Ranking antibody variants against Arabidopsis GNAT10

The starting design is an antibody Fv that sits across helices and neighboring loops of GNAT10, the chloroplastic GCN5-related N-acetyltransferase 10 of Arabidopsis thaliana.

Target: CASTESLTSLTQNNAAEIELKYLVSQHGWDVRRLNRDDEDEIRRVSLVQAEAFHIPLALFDDFFFMFFQAEVLSALLYKLKNSPPDRYACLVAEQTSETETLSSSSVVGVVDVTAQTESSVLRYFPGVEEYLYVSGLAVSKSQRRKKMASTLLKACDVLCYLWGFKLLALRAYEDDAAARNLYSNAGYSVVETDPLWTSTWIGRKRRVLMSKRFS

Starting design: VH: EVQLVESGGGLVQPGGSLRLSCAASGFTFSDYQIHWVRQAPGKGLEWVAYIDPDSGETYYADSVKGRFTISADTSKNTAYLQMNSLRAEDTAVYYCAREWDMPEAFDIWGQGTLVTVSS VL: DIQMTQSPSSLSASVGDRVTITCRASQTIGTWLNWYQQKPGKAPKLLIWAASSLQSGVPSRFSGSRSGTDFTLTISSLQPEDFATYYCQQSWDFPQTFGQGTKVEIK

Computed backbone of the complex, before any changes:
Amino acid sequence: CASTESLTSLTQNNAAEIELKYLVSQHGWDVRRLNRDDEDEIRRVSLVQAEAFHIPLALFDDFFFMFFQAEVLSALLYKLKNSPPDRYACLVAEQTSETETLSSSSVVGVVDVTAQTESSVLRYFPGVEEYLYVSGLAVSKSQRRKKMASTLLKACDVLCYLWGFKLLALRAYEDDAAARNLYSNAGYSVVETDPLWTSTWIGRKRRVLMSKRFS
Amino acid sequence: EVQLVESGGGLVQPGGSLRLSCAASGFTFSDYQIHWVRQAPGKGLEWVAYIDPDSGETYYADSVKGRFTISADTSKNTAYLQMNSLRAEDTAVYYCAREWDMPEAFDIWGQGTLVTVSS
Amino acid sequence: DIQMTQSPSSLSASVGDRVTITCRASQTIGTWLNWYQQKPGKAPKLLIWAASSLQSGVPSRFSGSRSGTDFTLTISSLQPEDFATYYCQQSWDFPQTFGQGTKVEIK
């Protein structure tokens, strides 16, 4: 029968794991952690991030893009291999599917969340010893649908709560009004803008530090 | 000018049906989500239903699930709330509201339409 | 379902008073909380989104803040046009839910 063992197994295996499998499921998007054993998914995530952050060049763009994607992939692999599971997560968004298959081709949005202790952030938050850093928020161009970014950002809030952090932080380029509005609308506030002298090249851009407090 | 206009309210007997309309203008209808929120006389606000016109995704409050159906016709820029098996406790002013995307706040509201369920 | 407990249910105040309204969520909702003002016979009007961000066209005497699952709407110096009912609303998860409202009345 659907006995004590079944309920016990659900309870033992599932309250935390079901929560961690899909952190947020809304608006036709399921947000979960990247499956670190799925090489195809890892490559798909690196492509989504590379496409979102690539700055196209007039000449040799395909060659430069391959190089950029290789760097993104390398950074992702490093974090997956070297970070404890409660201090780093790559979150992926996929369309809710009746097929139940979680193939790498279904991933259309990503964001990284990393526990950090950098003084460049902590100096603004007395009493905070560590924070979660949100980076690499990217949505596939073929799936620029409403609510994917908000669902990914809600999943970051869930991790902040589950891991016991009190502060989320991120940086956006000062001149990227769309990204700044996205994060401001999600409850992030500007803390500091990079000093002007940190721009050293034409096209090199200043960033703003933004944060969201939970306590 | 961005606006929402509700229509279709009225008096109906318990067990009856009524269809509310929410006509949208001044914005790209398929880019936003539409909610129905109701307010019984002298009471607070109660969320009722949600639709994303682009994808057809819907959500319902437990109190109306199975009885109410929200729908949208993007060619007419109009959302609908089909209310079946009406009960006295469904008596309320029904507002439609536009969801502002990222904070999921209701930035534009209609003026409301009254539904009275009385025998 | 996420319950939003709003207090007080009503209050009386004079023009110029500082007014504070509190809303508590039954679980974490991050900063996904909005505040609305409703005057008699009218639809609600958005005041604050994302717990603390002021909607365009709303006077700066309105402010919002958060501490954990406790959210606060503050009117720093009450004006005659601020006598209304105020609602919080969580936008974290479905079903979305409102607080029961706080009626601010003239003394």

Antibody residues are marked HC (heavy chain) or LC (light chain) and numbered sequentially along each chain; unmarked residues belong to the target. All structures and binding effects here are computed, and none has been tested by experiment.

Acidic HC residues form salt bridges with the target's Lys146, Lys147 and Lys154, while HC Met102 lies against the helical surface around Ala149 and Leu182. LC Trp32 and LC Trp92 both meet Lys154, and both chains touch His27. Each mutant is built on, and compared with, the best design so far, called the reference.

Problem: What does LC Gly30→Phe, in CDR-L1, do to predicted binding?

Solution: The mutant is predicted to bind more tightly and becomes the reference. Glycine only grazes Asp157 and Phe214, whereas phenylalanine rests against both, plus Val158 and Tyr161. The ring probably helps by covering a largely hydrophobic patch that glycine leaves open.

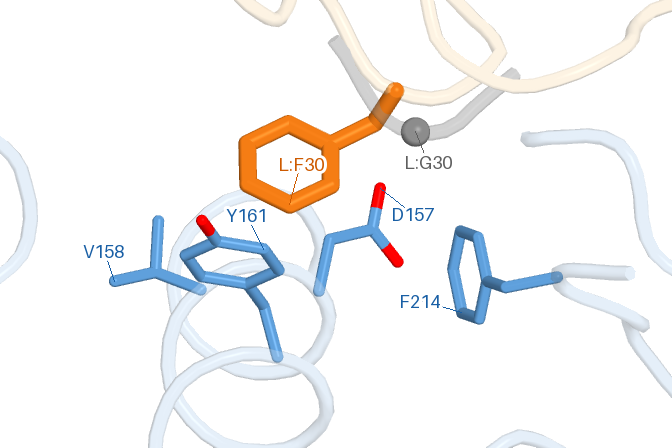
LC Gly30→Phe, with the old residue gray, the new one orange, and target Asp157, Val158, Tyr161 and Phe214 blue. Each close-up shows one of several predicted models, with close polar atoms joined by dashes; the text follows the consensus of the predictions, so the two can differ.

Problem: How does the neighboring swap LC Thr31→Asp fare?

Solution: It ranks far worse, so threonine stays. Threonine hydrogen-bonds to Lys212 and touches Phe214; aspartate only leans on Lys212, forming no salt bridge. The HC also loses bonds to Lys146. One possible cause is the cost of putting an unpaired negative charge near Asp157.

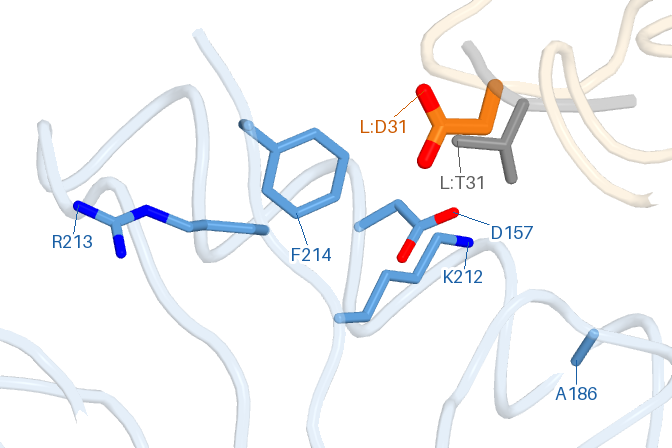
LC Thr31→Asp beside target Asp157, Lys212 and Phe214.

Problem: What follows from LC Trp49→Ser, in the framework?

Solution: Predicted binding is about the same, and the reference stands. Tryptophan lies against Ser184 and Asn185, while serine makes no lasting contact. The large ring apparently adds little, or new HC contacts with Lys146 and Lys147 offset its loss.

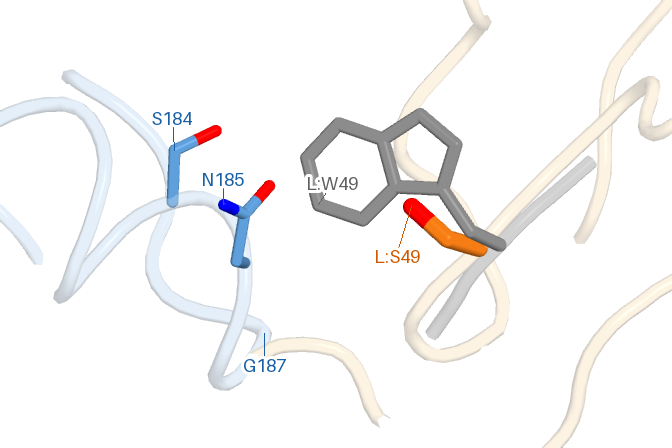
LC Trp49→Ser near target Ser184 and Asn185.

Problem: Where does HC Asp31→Trp, in CDR-H1, rank?

Solution: It ranks about level with the reference and is not kept. Either side chain merely brushes Lys146, suggesting a peripheral position where extra bulk finds little to cover.

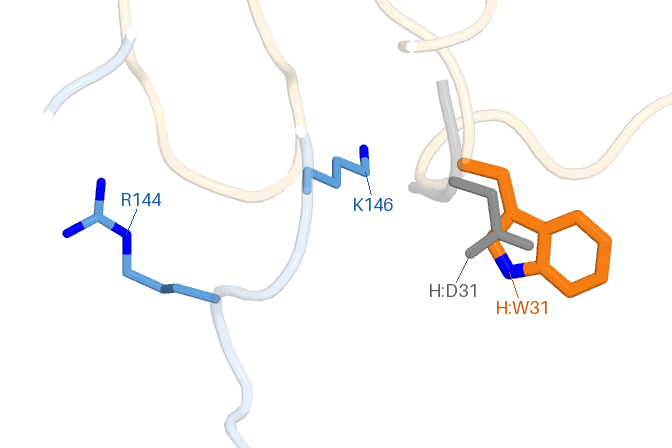
HC Asp31→Trp with target Arg144 and Lys146.

Problem: How does LC Trp49→Tyr compare with the reference?

Solution: It ranks higher and is carried forward. Tyrosine gives up the contact with Ser184 but stays against Asn185 and adds a hydrogen bond to it. Since serine only matches tryptophan, the benefit seems to come from combining a ring with a well-placed polar group.

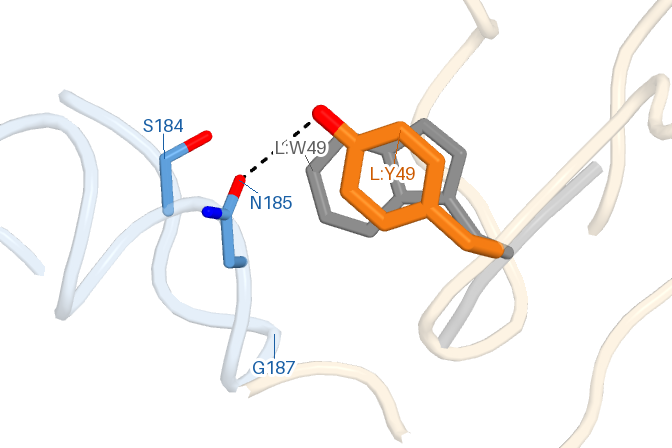
LC Trp49→Tyr near target Ser184 and Asn185.

Problem: What is the effect of LC Trp92→Lys, in CDR-L3?

Solution: Predicted binding is far weaker, and tryptophan is retained. Lysine keeps the backbone hydrogen bond to Gln26 but loses the one to Lys154, along with the packing against Lys154 and Val158. The antibody shifts, and HC Met102 leaves Ala149 and Leu182. Trading a broad ring for a positive charge beside Lys154 plausibly unsettles the wider interface.

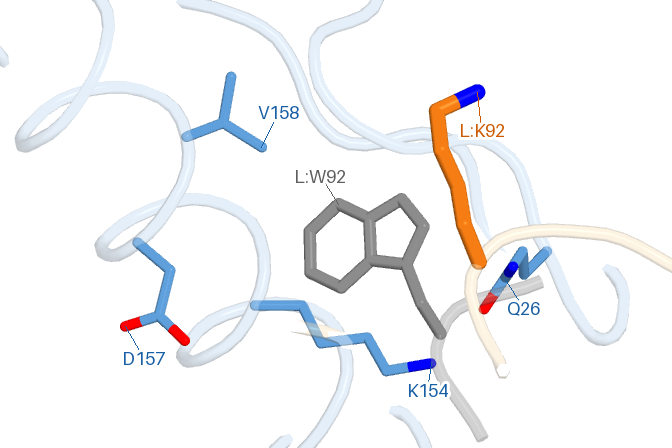
LC Trp92→Lys among target Gln26, Lys154, Asp157 and Val158.

Problem: What happens with HC Glu57→Ile, in CDR-H2?

Solution: The swap is predicted to be advantageous and joins the reference. Both side chains touch His27, so the local contacts do not explain the gain. Elsewhere, HC Asp101 settles against Lys147 and LC Trp92 against Asp157, which may contribute.

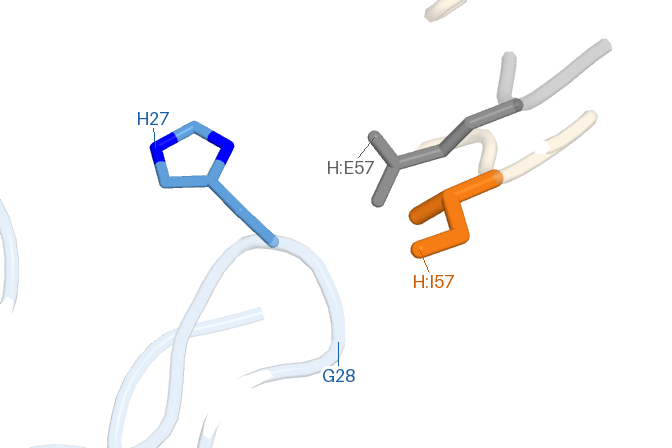
HC Glu57→Ile beside target His27 and Gly28.

Problem: How does HC Gln33→Met + HC Asp54→Trp fare?

Solution: The pair ranks about the same, and neither swap is kept. Methionine, in CDR-H1, reaches Lys146 as well as glutamine's partner Lys147. Tryptophan, in CDR-H2, meets Arg145, whereas aspartate only skims Lys146. Lost contacts with His27 and a lost hydrogen bond to Lys147 may cancel these additions.

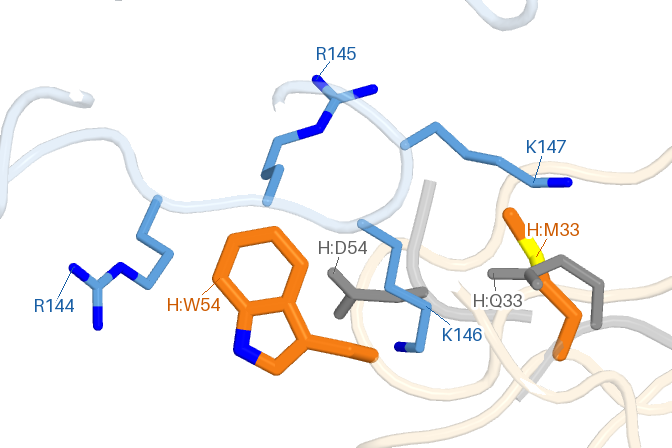
HC Gln33→Met + HC Asp54→Trp along target Arg144, Arg145, Lys146 and Lys147.

Problem: What does HC Gln33→Leu do by itself?

Solution: Predicted binding hardly changes, so the reference holds. Like methionine, leucine spans Lys146 and Lys147, and again HC Ile57 and HC Tyr59 lose contacts with His27. This looks like another even trade.

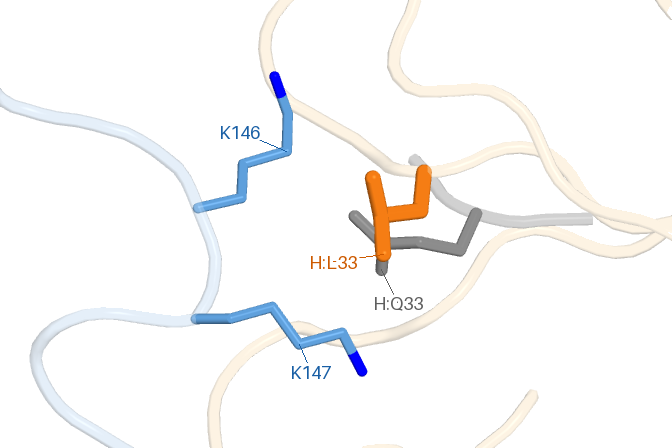
HC Gln33→Leu with target Lys146 and Lys147.

Problem: What comes of HC Met102→Leu, in CDR-H3?

Solution: It is predicted to be tolerated, with no clear gain, and methionine stays. Leucine keeps Ser150, Leu182, Asn185 and Ala186, loses Ala149 and Leu153, and adds a backbone hydrogen bond to Asn185. A branched hydrophobic residue seems adequate here despite its shorter reach.

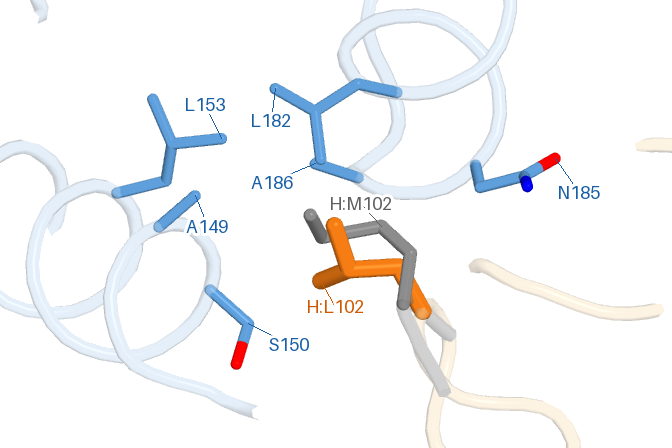
HC Met102→Leu among target Ala149, Ser150, Leu153, Leu182, Asn185 and Ala186.

Problem: Where does HC Gln33→Phe + LC Phe94→Thr rank?

Solution: This mutant ranks better, and both swaps enter the reference. Where glutamine touches only Lys147, HC Phe33 reaches His27, Lys146 and Lys147. In CDR-L3, threonine largely gives up the old ring's contact with His27. The new ring may bridge the two target loops as methionine and leucine do not, but neither swap is tried alone, so the credit belongs to the pair.

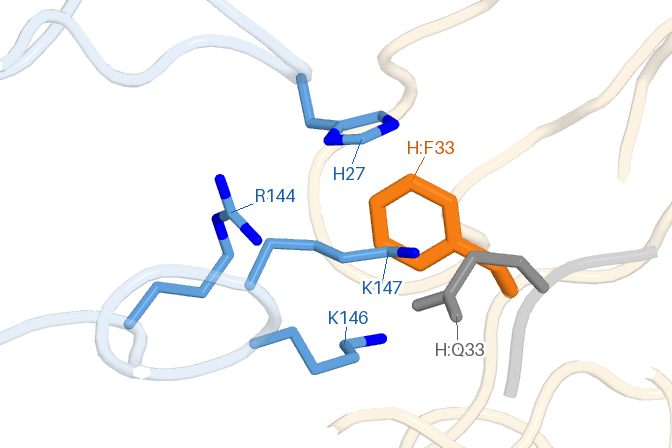
HC Gln33→Phe with target His27, Arg144, Lys146 and Lys147.

Problem: How does LC Gln27→Leu, in CDR-L1, affect predicted binding?

Solution: It makes little difference and is not adopted. Glutamine has no regular partner, while leucine touches Thr4. That residue lies near the target's N-terminus, which may be too mobile to offer much support.

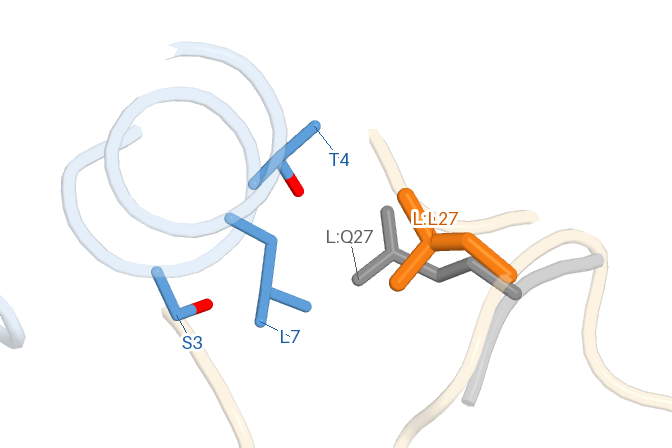
LC Gln27→Leu near target Ser3, Thr4 and Leu7.

Problem: What is the outcome of HC Ser30→Trp, in CDR-H1?

Solution: The mutant is predicted to bind about as tightly, and serine remains. Both residues hydrogen-bond to Lys146 through their backbone, which probably explains why the side chain matters little.

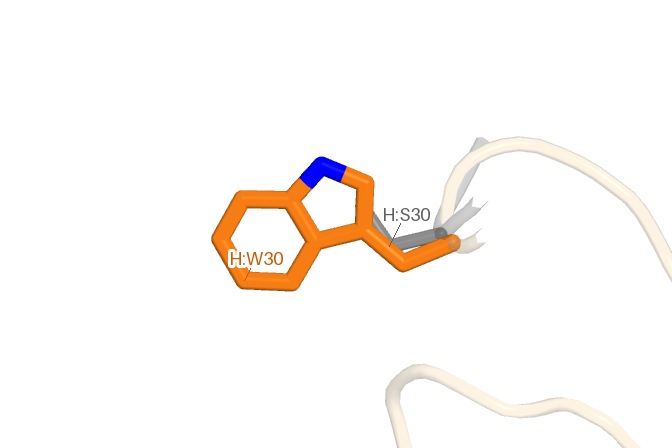
HC Ser30→Trp, with no target residue near enough to draw.

Problem: How does LC Gln96→Ser, in CDR-L3, compare?

Solution: It ranks alongside the reference, which is unchanged. Neither residue holds a persistent contact with the target, so shortening the side chain appears to cost nothing important.

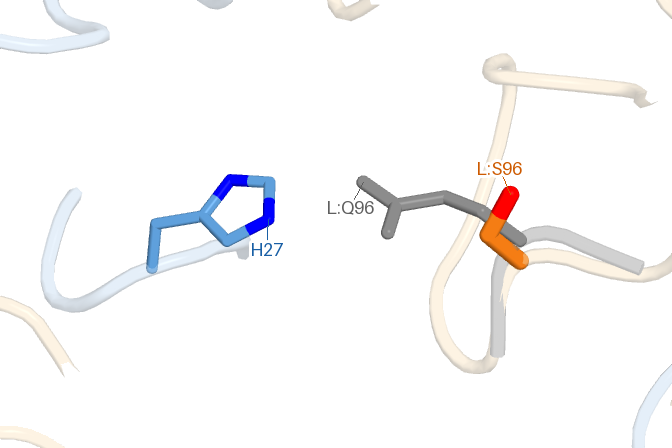
LC Gln96→Ser with target His27.

The best design overall carries HC Gln33→Phe + HC Glu57→Ile + LC Gly30→Phe + LC Trp49→Tyr + LC Phe94→Thr. It ranks far higher than the start, and its interface is predicted with confidence.

Final design: VH: EVQLVESGGGLVQPGGSLRLSCAASGFTFSDYFIHWVRQAPGKGLEWVAYIDPDSGITYYADSVKGRFTISADTSKNTAYLQMNSLRAEDTAVYYCAREWDMPEAFDIWGQGTLVTVSS VL: DIQMTQSPSSLSASVGDRVTITCRASQTIFTWLNWYQQKPGKAPKLLIYAASSLQSGVPSRFSGSRSGTDFTLTISSLQPEDFATYYCQQSWDTPQTFGQGTKVEIK

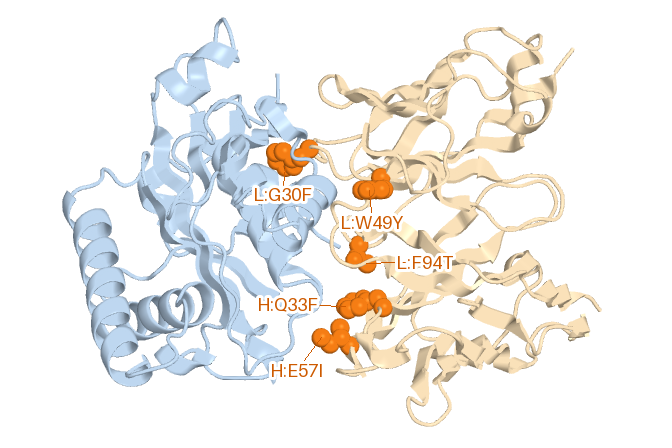
The final complex, with the target pale blue, the antibody pale orange and side chains that differ from the start as orange spheres.

Against this target, the predictions favor aromatic residues along the helix from Lys154 to Tyr161: LC Phe30 over Val158, Tyr161 and nearby Phe214, with LC Trp92 and LC Trp32 against Lys154. Around Asn185, they favor a hydrogen-bonding ring, LC Tyr49, and accept either methionine or leucine at HC position 102. Near His27, they prefer isoleucine to glutamate at HC position 57, and favor HC Phe33 together with LC Thr94. The target's basic Arg144, Lys146, Lys147 and Lys154 are met by the acidic HC Asp52, HC Glu99 and HC Glu104, although these, like LC Trp32, are never varied.

The swaps to avoid are aspartate for LC Thr31 and lysine for LC Trp92, both predicted to be very damaging. Added bulk at the rim, at HC positions 30 and 31 or LC position 27, brings no predicted benefit.